# Shaping a minibinder for a putative viral nuclease

The target was a putative nuclease from a viral metagenome, possibly just one domain of the full protein. Its binding site, built from helices, loops and strands, mixed aromatic side chains with many lysines and arginines.

Target sequence: MIVIDIFEPKNIVHLIKELGIPVIQKKLDVGDYAWANIGVERKSSQDFFSSIWSREPEHNLFSQLYQLKQYEIPILIIQGNLFTQFKYVGRKRVSIPAKEYKMRIKTAYTILSKLPIRYKIYHYIVPNLSSFVQLVHSLYLNTLDTESYAPVKRKGKTLPEIKENMICCIPGFGRKTSRALLEEIPSIKELCNILESEFYYPRLEEKIGVKKSSKLRECLTK

Starting minibinder, 90 residues: DPDGFFDDEDAKLIMKLMLFDVESGIKYIKKKAKGHKDPKEKKKVKKQIKKIKKKYREQFEELLERFRPEEADEKLKKFDKRLKKMEKKV

Folding the sequences together gives this model.
Amino acid sequence: MIVIDIFEPKNIVHLIKELGIPVIQKKLDVGDYAWANIGVERKSSQDFFSSIWSREPEHNLFSQLYQLKQYEIPILIIQGNLFTQFKYVGRKRVSIPAKEYKMRIKTAYTILSKLPIRYKIYHYIVPNLSSFVQLVHSLYLNTLDTESYAPVKRKGKTLPEIKENMICCIPGFGRKTSRALLEEIPSIKELCNILESEFYYPRLEEKIGVKKSSKLRECLTK
Amino acid sequence: DPDGFFDDEDAKLIMKLMLFDVESGIKYIKKKAKGHKDPKEKKKVKKQIKKIKKKYREQFEELLERFRPEEADEKLKKFDKRLKKMEKKV
């Protein structure tokens, strides 16, 4: 189910519903689309540049991005051509002077590069409304299946996950191998005792092989 | 200070981009008024230019006060100096 802000275009809402995604429309305090732990800000390429120095917090790019971080997975989706060589001065479309164009591109990439590195915000650029809908659909489907996209977790939230991550740091141990080892020996302390035991170590060596057992012993007992 | 939002590099780049946008606006106003010799129209053009410069300055000031308040006075002085230099060029 996707929650869509009441001010989003009705044609986008219809297209999302046609994909078979349940929709609830209401006023969102932050973002334009939300589901699970995802929050999406939709912004036209023109609005991206005009919002950079907007006085009003609800229309200012940096204020909106700061608020978007309330979601565990904040995503900015820019719709349109960031690299257009035209802009509007009043109602007239004019060519952007070469020096200004270079500065616009530098500013855009400076902000876009900081999104994942400094702000921890994902971003996508899509050419049009149909592509926006297709991306939202794909993101929605990927939130339904997380097992195939997280084979190794960098930070575990549960004790078993933390132990798996510890063993995965050892060369030769992937997610499968680490999980199998911890199913047999659920205690890291017990594993260390086995690795130091001249009686039990040979049996571990027989099960997982000389290279893996040697690496475990080297990393965990020395 | 929220994780480097609108840092010093951002402030410098955005100030430069705003100055280009102000320059474009002023050029448009002057071009639209070209050929008008009426003193009333000249006064109207000067008023429009003053209004645009004030608007951009207020926008930059608000952004600085929100994200870089300790540097706002310094950066606004730099902005004002560059606005004067830009207007002489235009």
């Amino acid at each position: 189910m996707i929650v869509i802000d009441i001010f989003e275009p009705k044609n986008i809402v219809h297209l999302i519903k046609e994909l078979g995604i349940p929709v609830i429309q209401k006023k969102l305090d932050v973002g334009d689309y939300a589901w699970a732990n995802i929050g999406v800000e939709r912004k036209s390429s023109q609005d991206f540049f005009s919002s950079i120095w907007s006085r009003e917090p609800e229309h200012n790019l940096f204020s909106q991005l700061y608020q978007l971080k309330q979601y565990e997975i904040p995503i900015l989706i820019i719709q349109g051509n960031l690299f257009t060589q035209f802009k509007y001065v009043g109602r007239k479309r004019v060519s952007i002077p070469a020096k200004e164009y270079k500065m616009r591109i530098k500013t855009a990439y400076t902000i876009l590069s900081k999104l994942p590195i400094r702000y921890k915000i994902y971003h996508y650029i899509v050419p049009n409304l149909s592509s926006f809908v297709q991306l939202v659909h794909s993101l929605y489907l990927n939130t339904l299946d997380t097992e195939s996209y997280a084979p190794v977790k960098r930070k575990g939230k549960t004790l078993p996950e933390i132990k798996e991550n510890m063993i995965c740091c050892i060369p030769g141990f992937g997610r499968k191998t680490s999980r199998a080892l911890l199913e047999e020996i659920p205690s890291i302390k017990e594993l260390c005792n086995i690795l130091e035991s001249e009686f039990y170590y040979p049996r571990l060596e027989e099960k997982i092989g000389v290279k893996k057992s040697s690496k475990l012993r080297e990393c965990l007992t020395k | 200070d929220p994780d480097g939002f609108f840092d010093d590099e951002d402030a410098k780049l955005i100030m430069k981009l705003m100055l280009f946008d102000v320059e474009s606006g002023i050029k448009y106003i002057k071009k639209k008024a070209k050929g008008h010799k009426d003193p009333k129209e000249k006064k109207k053009v000067k008023k429009q230019i003053k209004k645009i410069k004030k608007k951009y300055r207020e926008q930059f000031e608000e952004l600085l006060e929100r994200f870089r308040p300790e540097e706002a006075d310094e950066k606004l002085k730099k902005f004002d100096k560059r606005l004067k230099k830009m207007e002489k060029k235009v």

The binder's first helix lay across the target's Trp53, its opening loop reached the target's Phe62 and Tyr119, and its second helix passed the target's Arg55. Each new design was compared with the best so far, called the parent. All structures and outcomes were computed predictions, with nothing measured in a lab.

## 1. Ile14→Met/Phe20→Lys

In the first helix, binder Ile14 nestled against target Ile52, Trp53 and Phe62, while binder Phe20 rested on target Lys99 and Glu100. Changing both brought a large predicted loss, with no reliable binding pose. Methionine may have fitted poorly, or the new lysine may have been repelled by Lys99.

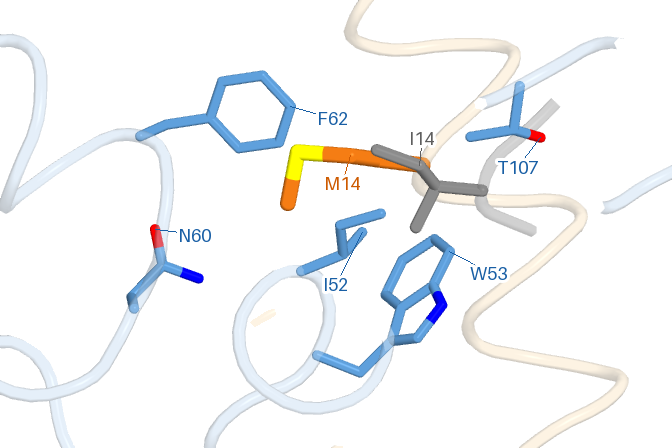
Ile14→Met, with the old side chain in gray, the new one in orange, and target residues including Ile52, Trp53 and Phe62 in blue. Here and below, any dashes link polar atoms that lie close in one sampled model; the description keeps to bonds found in a majority of the models.

## 2. Asp21→Tyr

Binder Asp21 touched target Trp53 and formed a salt bridge with Lys87, despite sitting near the target's negative Glu100. With tyrosine, the modelled interaction became far weaker, and the binder could not be placed confidently. The spot probably suited a small, negative side chain.

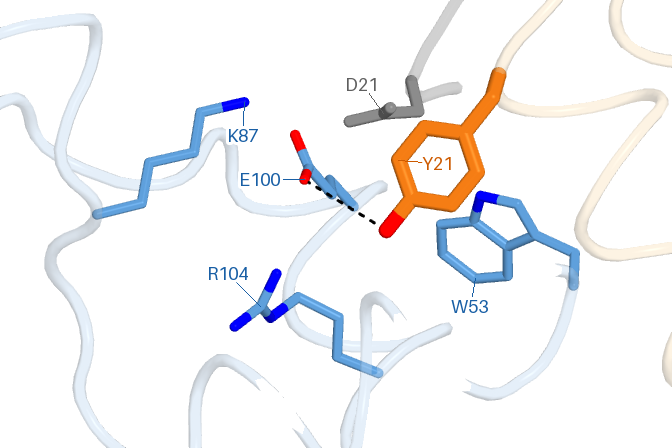
Asp21→Tyr beside target Trp53, Lys87, Glu100 and Arg104.

## 3. Phe5→Tyr

In the opening loop, binder Phe5 lay among target Leu65, Tyr66, Lys69 and Tyr119. Adding a hydroxyl was computed to be favorable, and this design became the parent. Tyr5 stayed against Leu65, Tyr66 and Tyr119, and its backbone gained a hydrogen bond to Tyr119. Because that bond came from the backbone, the hydroxyl may have helped indirectly, by adjusting how the loop sat.

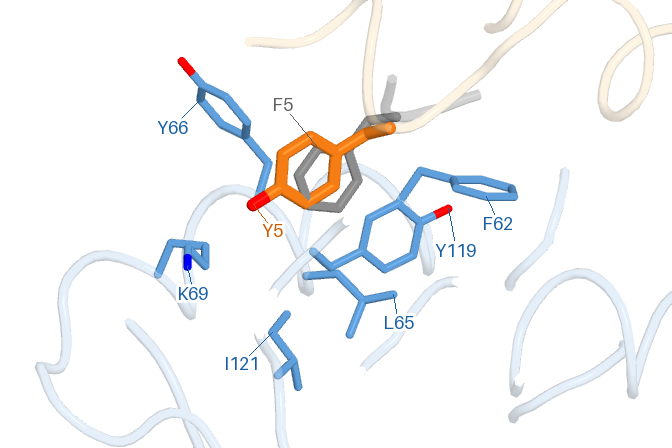
Phe5→Tyr among target Leu65, Tyr66, Lys69 and Tyr119.

## 4. Phe6→Met/Gly25→Arg

Binder Phe6, also in the loop, leaned on target Phe62, while Gly25 in the first helix only grazed target Val89. The modelled interaction got stronger, and both changes were carried forward.

Met6 kept the contact with Phe62. Arg25 lay along target Lys87, despite their like charges, and hydrogen-bonded to the backbone of target Tyr88. Nearby, binder Asp21 and Ser24 gained hydrogen bonds, although Arg66 and Phe67 in the second helix lost contacts. A better hold on the target's strand was a plausible cause, but neither change was tried alone.

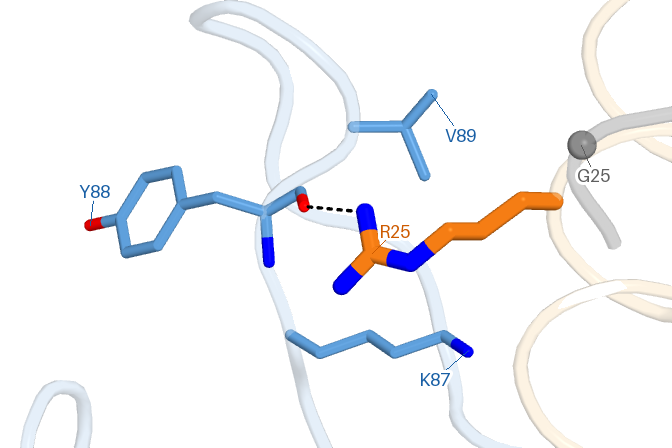
Gly25→Arg next to target Lys87, Tyr88 and Val89.

## 5. Leu13→His

Binder Leu13 faced a target helix, touching its Lys106 and Thr110. Histidine left the modelled interaction about the same, so the parent stayed. The ring also reached target Met103 and Thr107, a reminder that extra contacts need not bring a predicted gain.

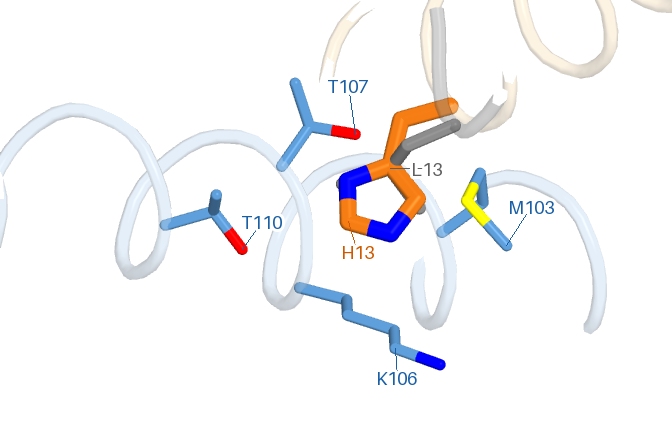
Leu13→His facing target Met103, Lys106, Thr107 and Thr110.

## 6. Leu17→Asn/Phe20→Pro

Binder Leu17 sat in a pocket formed by target Phe49, Trp53, Met103, Arg104 and Thr107. One turn along, Phe20 covered target Lys99, Glu100 and Met103. This pair was expected to hurt badly, and no dependable pose emerged. Asparagine is polar and proline disrupts helices, so either could have spoiled this stretch.

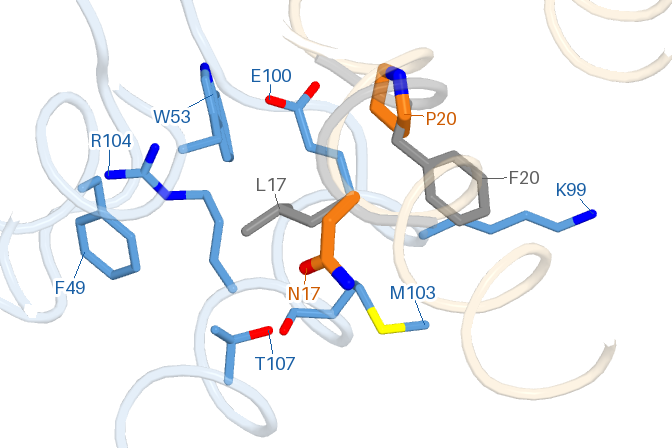
Leu17→Asn/Phe20→Pro overlaid on the parent's pose, near target Trp53, Lys99, Glu100 and Met103.

## 7. Asp7→Tyr/Asp10→Gln/Lys16→Phe/Phe20→Asn

Binder Asp7 and Asp10 formed salt bridges with target Lys114, and Asp7 also paired with target Arg118. Binder Lys16 and Phe20 both touched target Met103. The result was a large predicted loss, with the binder's position left uncertain. Removing negative charge opposite a positive patch was a likely contributor, though losing the ring at position 20 could have mattered as much.

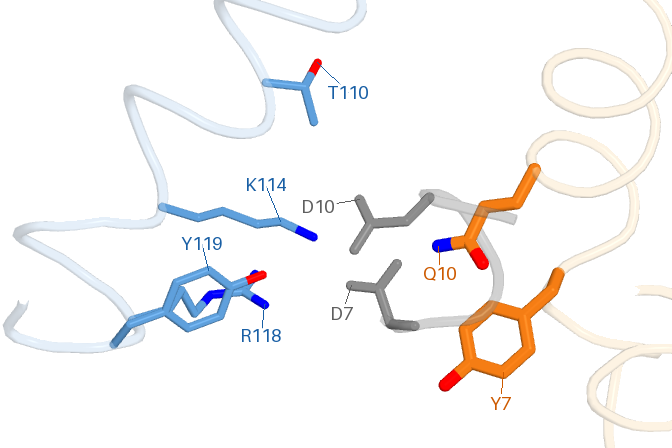
Asp7→Tyr/Asp10→Gln overlaid on the parent's pose, with target Thr110, Lys114, Arg118 and Tyr119.

## 8. Leu13→Glu

Here an acid replaced the binder leucine lying against target Lys106 and Thr110. The computed effect was neutral, and the change was not kept. Glu13 still touched Lys106 and hydrogen-bonded to Thr110, perhaps trading nonpolar contact for a polar one of similar worth.

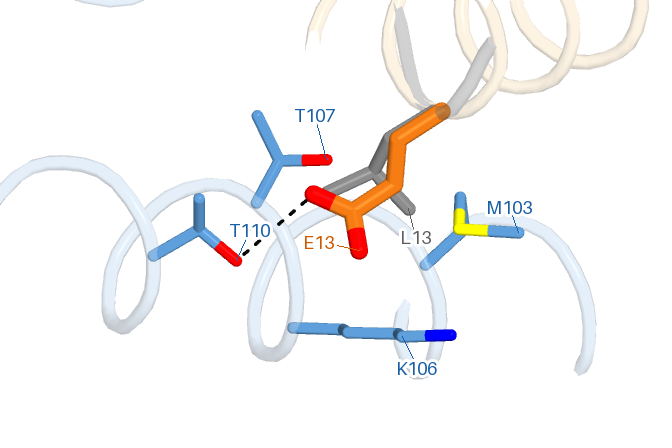
Leu13→Glu with target Met103, Lys106, Thr107 and Thr110.

## 9. Met6→Val/Met18→Phe

Each binder methionine rested on a target ring, Met6 on Phe62 and Met18 on Trp53. Replacing them was computed to be unfavorable. The new side chains kept those partners, but binder Asp21 lost its salt bridge and backbone hydrogen bond to target Lys87. Less flexible side chains may have shifted the binder enough to disturb that pairing.

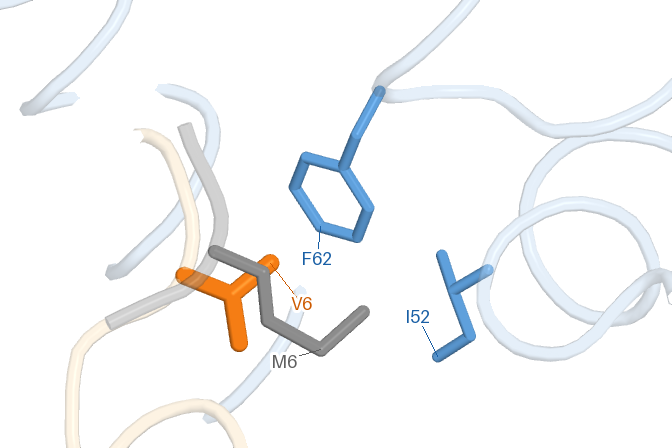
Met6→Val beside target Ile52 and Phe62.

## 10. Leu17→Phe/Met18→Phe/Phe20→Ile/Gln59→Arg

Binder Leu17, Met18 and the second helix's Gln59 all touched target Trp53, while binder Phe20 lay over target Lys99, Glu100 and Met103. The modelled interaction weakened sharply, leaving no trustworthy pose. Added rings may have crowded Trp53, but no single change could be blamed.

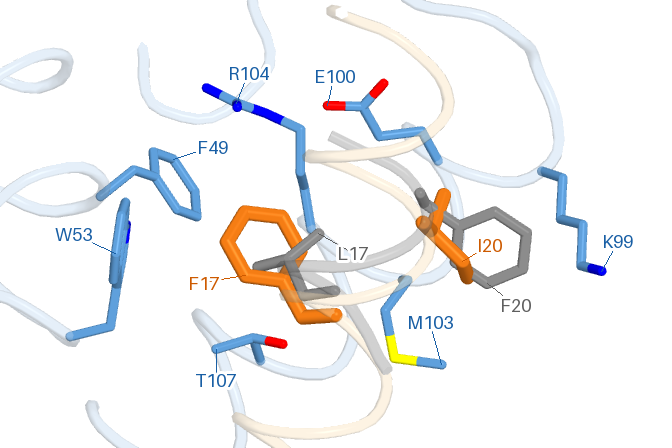
Leu17→Phe/Phe20→Ile near target Phe49, Trp53, Lys99, Glu100 and Met103.

## 11. Leu13→Ile

Binder Leu13, still against target Lys106 and Thr110, was swapped for its isomer. Predicted binding was essentially unchanged, and leucine stayed. Ile13 touched target Met103, Lys106 and Thr107, suggesting that this surface accepted several shapes.

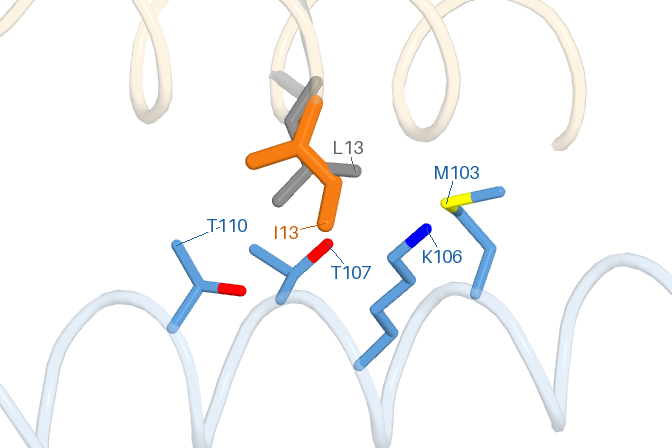
Leu13→Ile opposite target Met103, Lys106, Thr107 and Thr110.

## 12. Asp1→Ser/Lys16→Met/Phe20→Tyr/Gln59→Arg

Binder Asp1 just brushed target Tyr66, and binder Lys16 and Phe20 shared target Met103. Binder Gln59 lay against target Trp53 and Arg55, hydrogen-bonding to the former. Together the changes gave a predicted gain, and all four passed into the new parent.

Arg59 hydrogen-bonded to the backbone of target Trp53 and Ser54. Met16 and Tyr20 kept their predecessors' partners, and Ser1 made no lasting contact. The binder's loop also rearranged, gaining backbone hydrogen bonds to target Phe62 and Ser63 while losing the one to Tyr119. Arginine is well suited to reaching backbone carbonyls and may have helped, but its share was not isolated.

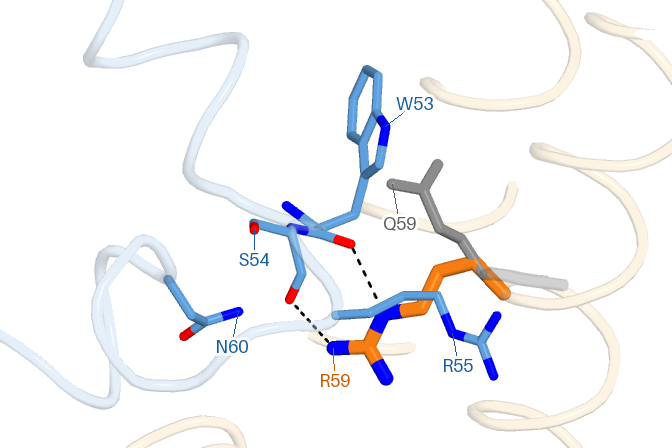
Gln59→Arg beside target Trp53, Ser54, Arg55 and Asn60.

## 13. Leu63→Ile

In this parent, Leu63 of the binder's second helix had no consistent contact with the target. Isoleucine was computed to be strongly unfavorable. It touched target Trp53, while binder Pro2, Tyr5 and Asp21 lost their backbone hydrogen bonds to target Ser63, Phe62 and Lys87. Branching close to the backbone may have altered the helix packing, but other contacts appeared too, and the size of the loss was not well explained.

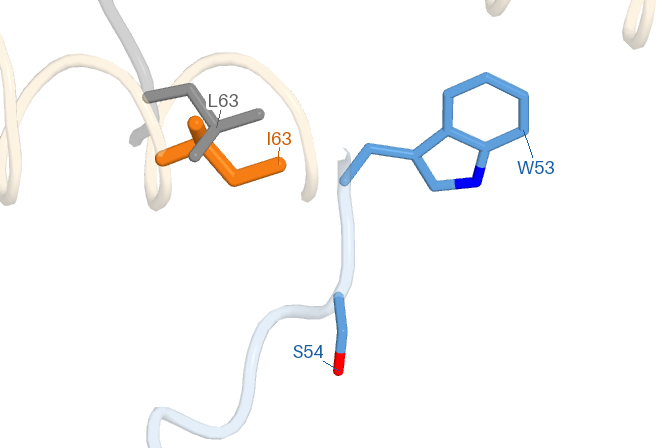
Leu63→Ile near target Trp53 and Ser54, with the parent overlaid on the new pose.

## 14. Leu17→Val/Ser24→Asp

Binder Leu17 touched target Trp53, Met103, Arg104 and Thr107, and binder Ser24 hydrogen-bonded to target Lys87 and Glu100. The modelled interaction got weaker. Val17 no longer reached Arg104 or Thr107, while Asp24 gained a salt bridge with Lys87 but sat close to the negative Glu100. An underfilled pocket, charge repulsion or both could have been responsible.

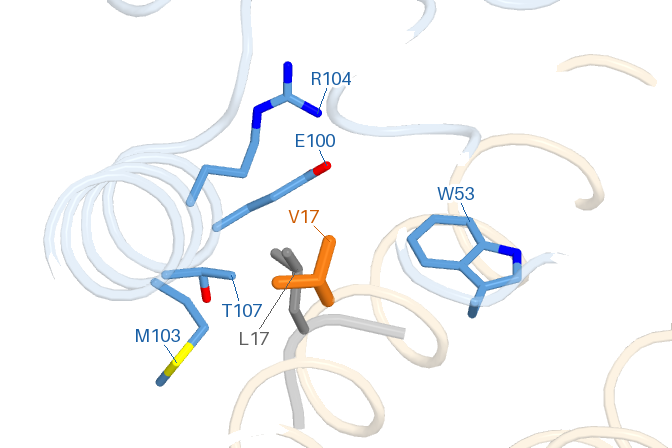
Leu17→Val among target Trp53, Met103, Arg104 and Thr107.

## 15. Leu13→His

Histidine returned in the current parent, where binder Leu13 touched target Met103, Lys106 and Thr110. Neither a gain nor a loss was predicted, and the parent was retained. His13 added contact with target Thr107 and a hydrogen bond to Thr110, which may merely have replaced bonding to water.

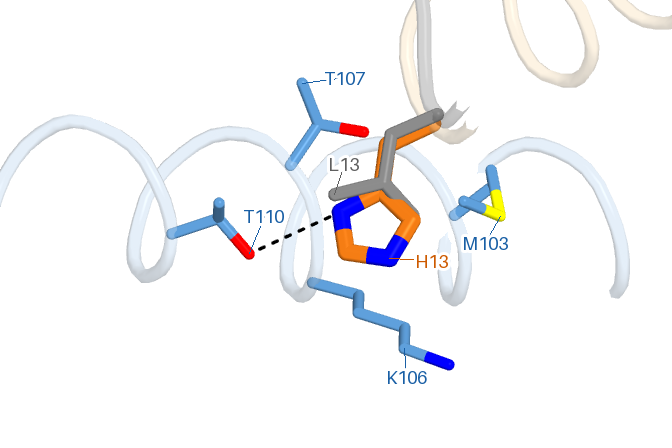
Leu13→His alongside target Met103, Lys106, Thr107 and Thr110.

## 16. Asp10→Phe/Leu17→Met/Ser24→Lys/Tyr28→His

These changes spanned the binder's first helix. Asp10 paired with target Lys114, Leu17 filled the pocket beside target Trp53, Ser24 bonded to target Lys87 and Glu100, and Tyr28 rested on target Val89 and Val94. A large predicted loss followed, with no convincing placement of the binder. Removing the salt bridge and putting a lysine beside Lys87 were both plausible causes.

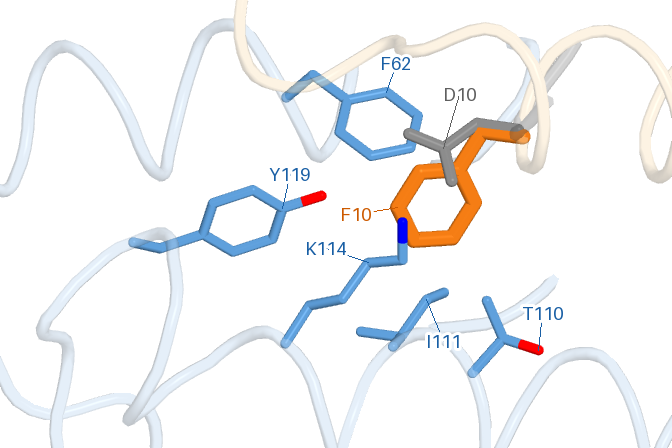
Asp10→Phe near target Phe62, Thr110, Lys114 and Tyr119.

## 17. Tyr5→Phe/Met6→Val/Asp21→Met/Tyr28→Thr

Binder Tyr5 and Met6 lay around target Phe62, binder Asp21 paired with target Lys87, and binder Tyr28 covered target Val89 and Val94. The combination was expected to hurt severely.

Phe5 and Val6 still touched Phe62, but Thr28 reached only Val89. Met21 gave up Lys87 to lie against target Phe49, Ser50, Trp53 and Glu100, and binder Leu17 lost contact with Trp53. This fitted the need for Asp21 suggested by design 2, though the other changes, including the reversal of design 3, may have contributed.

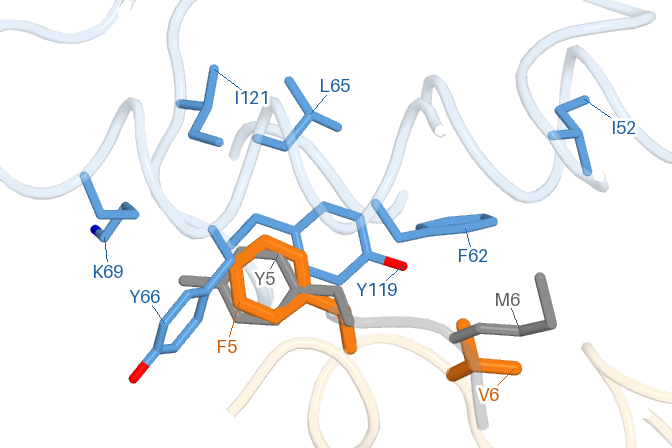
Tyr5→Phe/Met6→Val among target Phe62, Leu65, Tyr66 and Tyr119.

## 18. Leu13→Glu/Met18→Glu

Binder Leu13 touched target Met103, Lys106 and Thr110, and binder Met18 leaned on target Trp53. With glutamate at both positions, the modelled interaction weakened. Glu13 hydrogen-bonded to Thr110 and Glu18 stayed against Trp53, but binder Leu17 lost its contact with that ring. Since Glu13 alone had been neutral in an earlier parent, the charge at position 18 was the likelier cause.

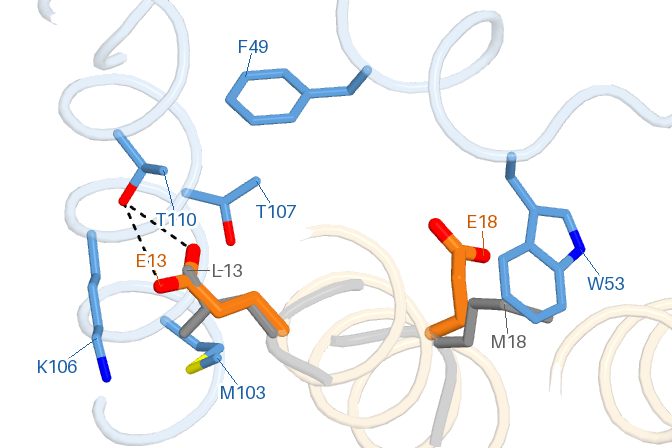
Leu13→Glu/Met18→Glu with target Trp53, Met103, Lys106 and Thr110.

## The resulting binder

Design 12 was the best overall, with a confidently modelled interface and a large predicted gain over the start. It carried Asp1→Ser/Phe5→Tyr/Phe6→Met/Lys16→Met/Phe20→Tyr/Gly25→Arg/Gln59→Arg.

Final sequence: SPDGYMDDEDAKLIMMLMLYDVESRIKYIKKKAKGHKDPKEKKKVKKQIKKIKKKYRERFEELLERFRPEEADEKLKKFDKRLKKMEKKV

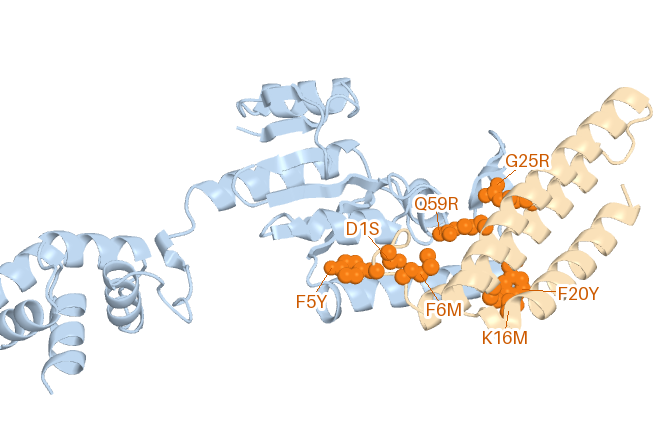
The final complex, with the target in pale blue, the binder in pale orange, and side chains that differ from the start as orange spheres.

## What this target wants from a binder

The predictions favored a nonpolar center, with binder Ile14, Leu17 and Met18 gathered around target Trp53. Every design that altered them lost ground, though always with more than one change. At binder position 20, only phenylalanine and tyrosine appeared in favored designs. In the opening loop, tyrosine at position 5 was the only change predicted to help on its own, and methionine at 6 suited target Phe62.

Around that center, the favored designs matched the target's polar groups: binder Asp7 and Asp10 faced Lys114, Asp21 faced Lys87, and a small, neutral Ser24 sat between Lys87 and Glu100. Binder Arg25 and Arg59 hydrogen-bonded to the target's backbone, though each arrived with other changes. Binder position 13 accepted histidine, glutamate or isoleucine without predicted benefit.

The clearest things to avoid were a bulky replacement for binder Asp21 and isoleucine at position 63. Combined changes also argued against removing the acids facing target Lys114, losing the binder's ring at 20, reshaping its Leu17, or putting a ring or a negative charge at 18.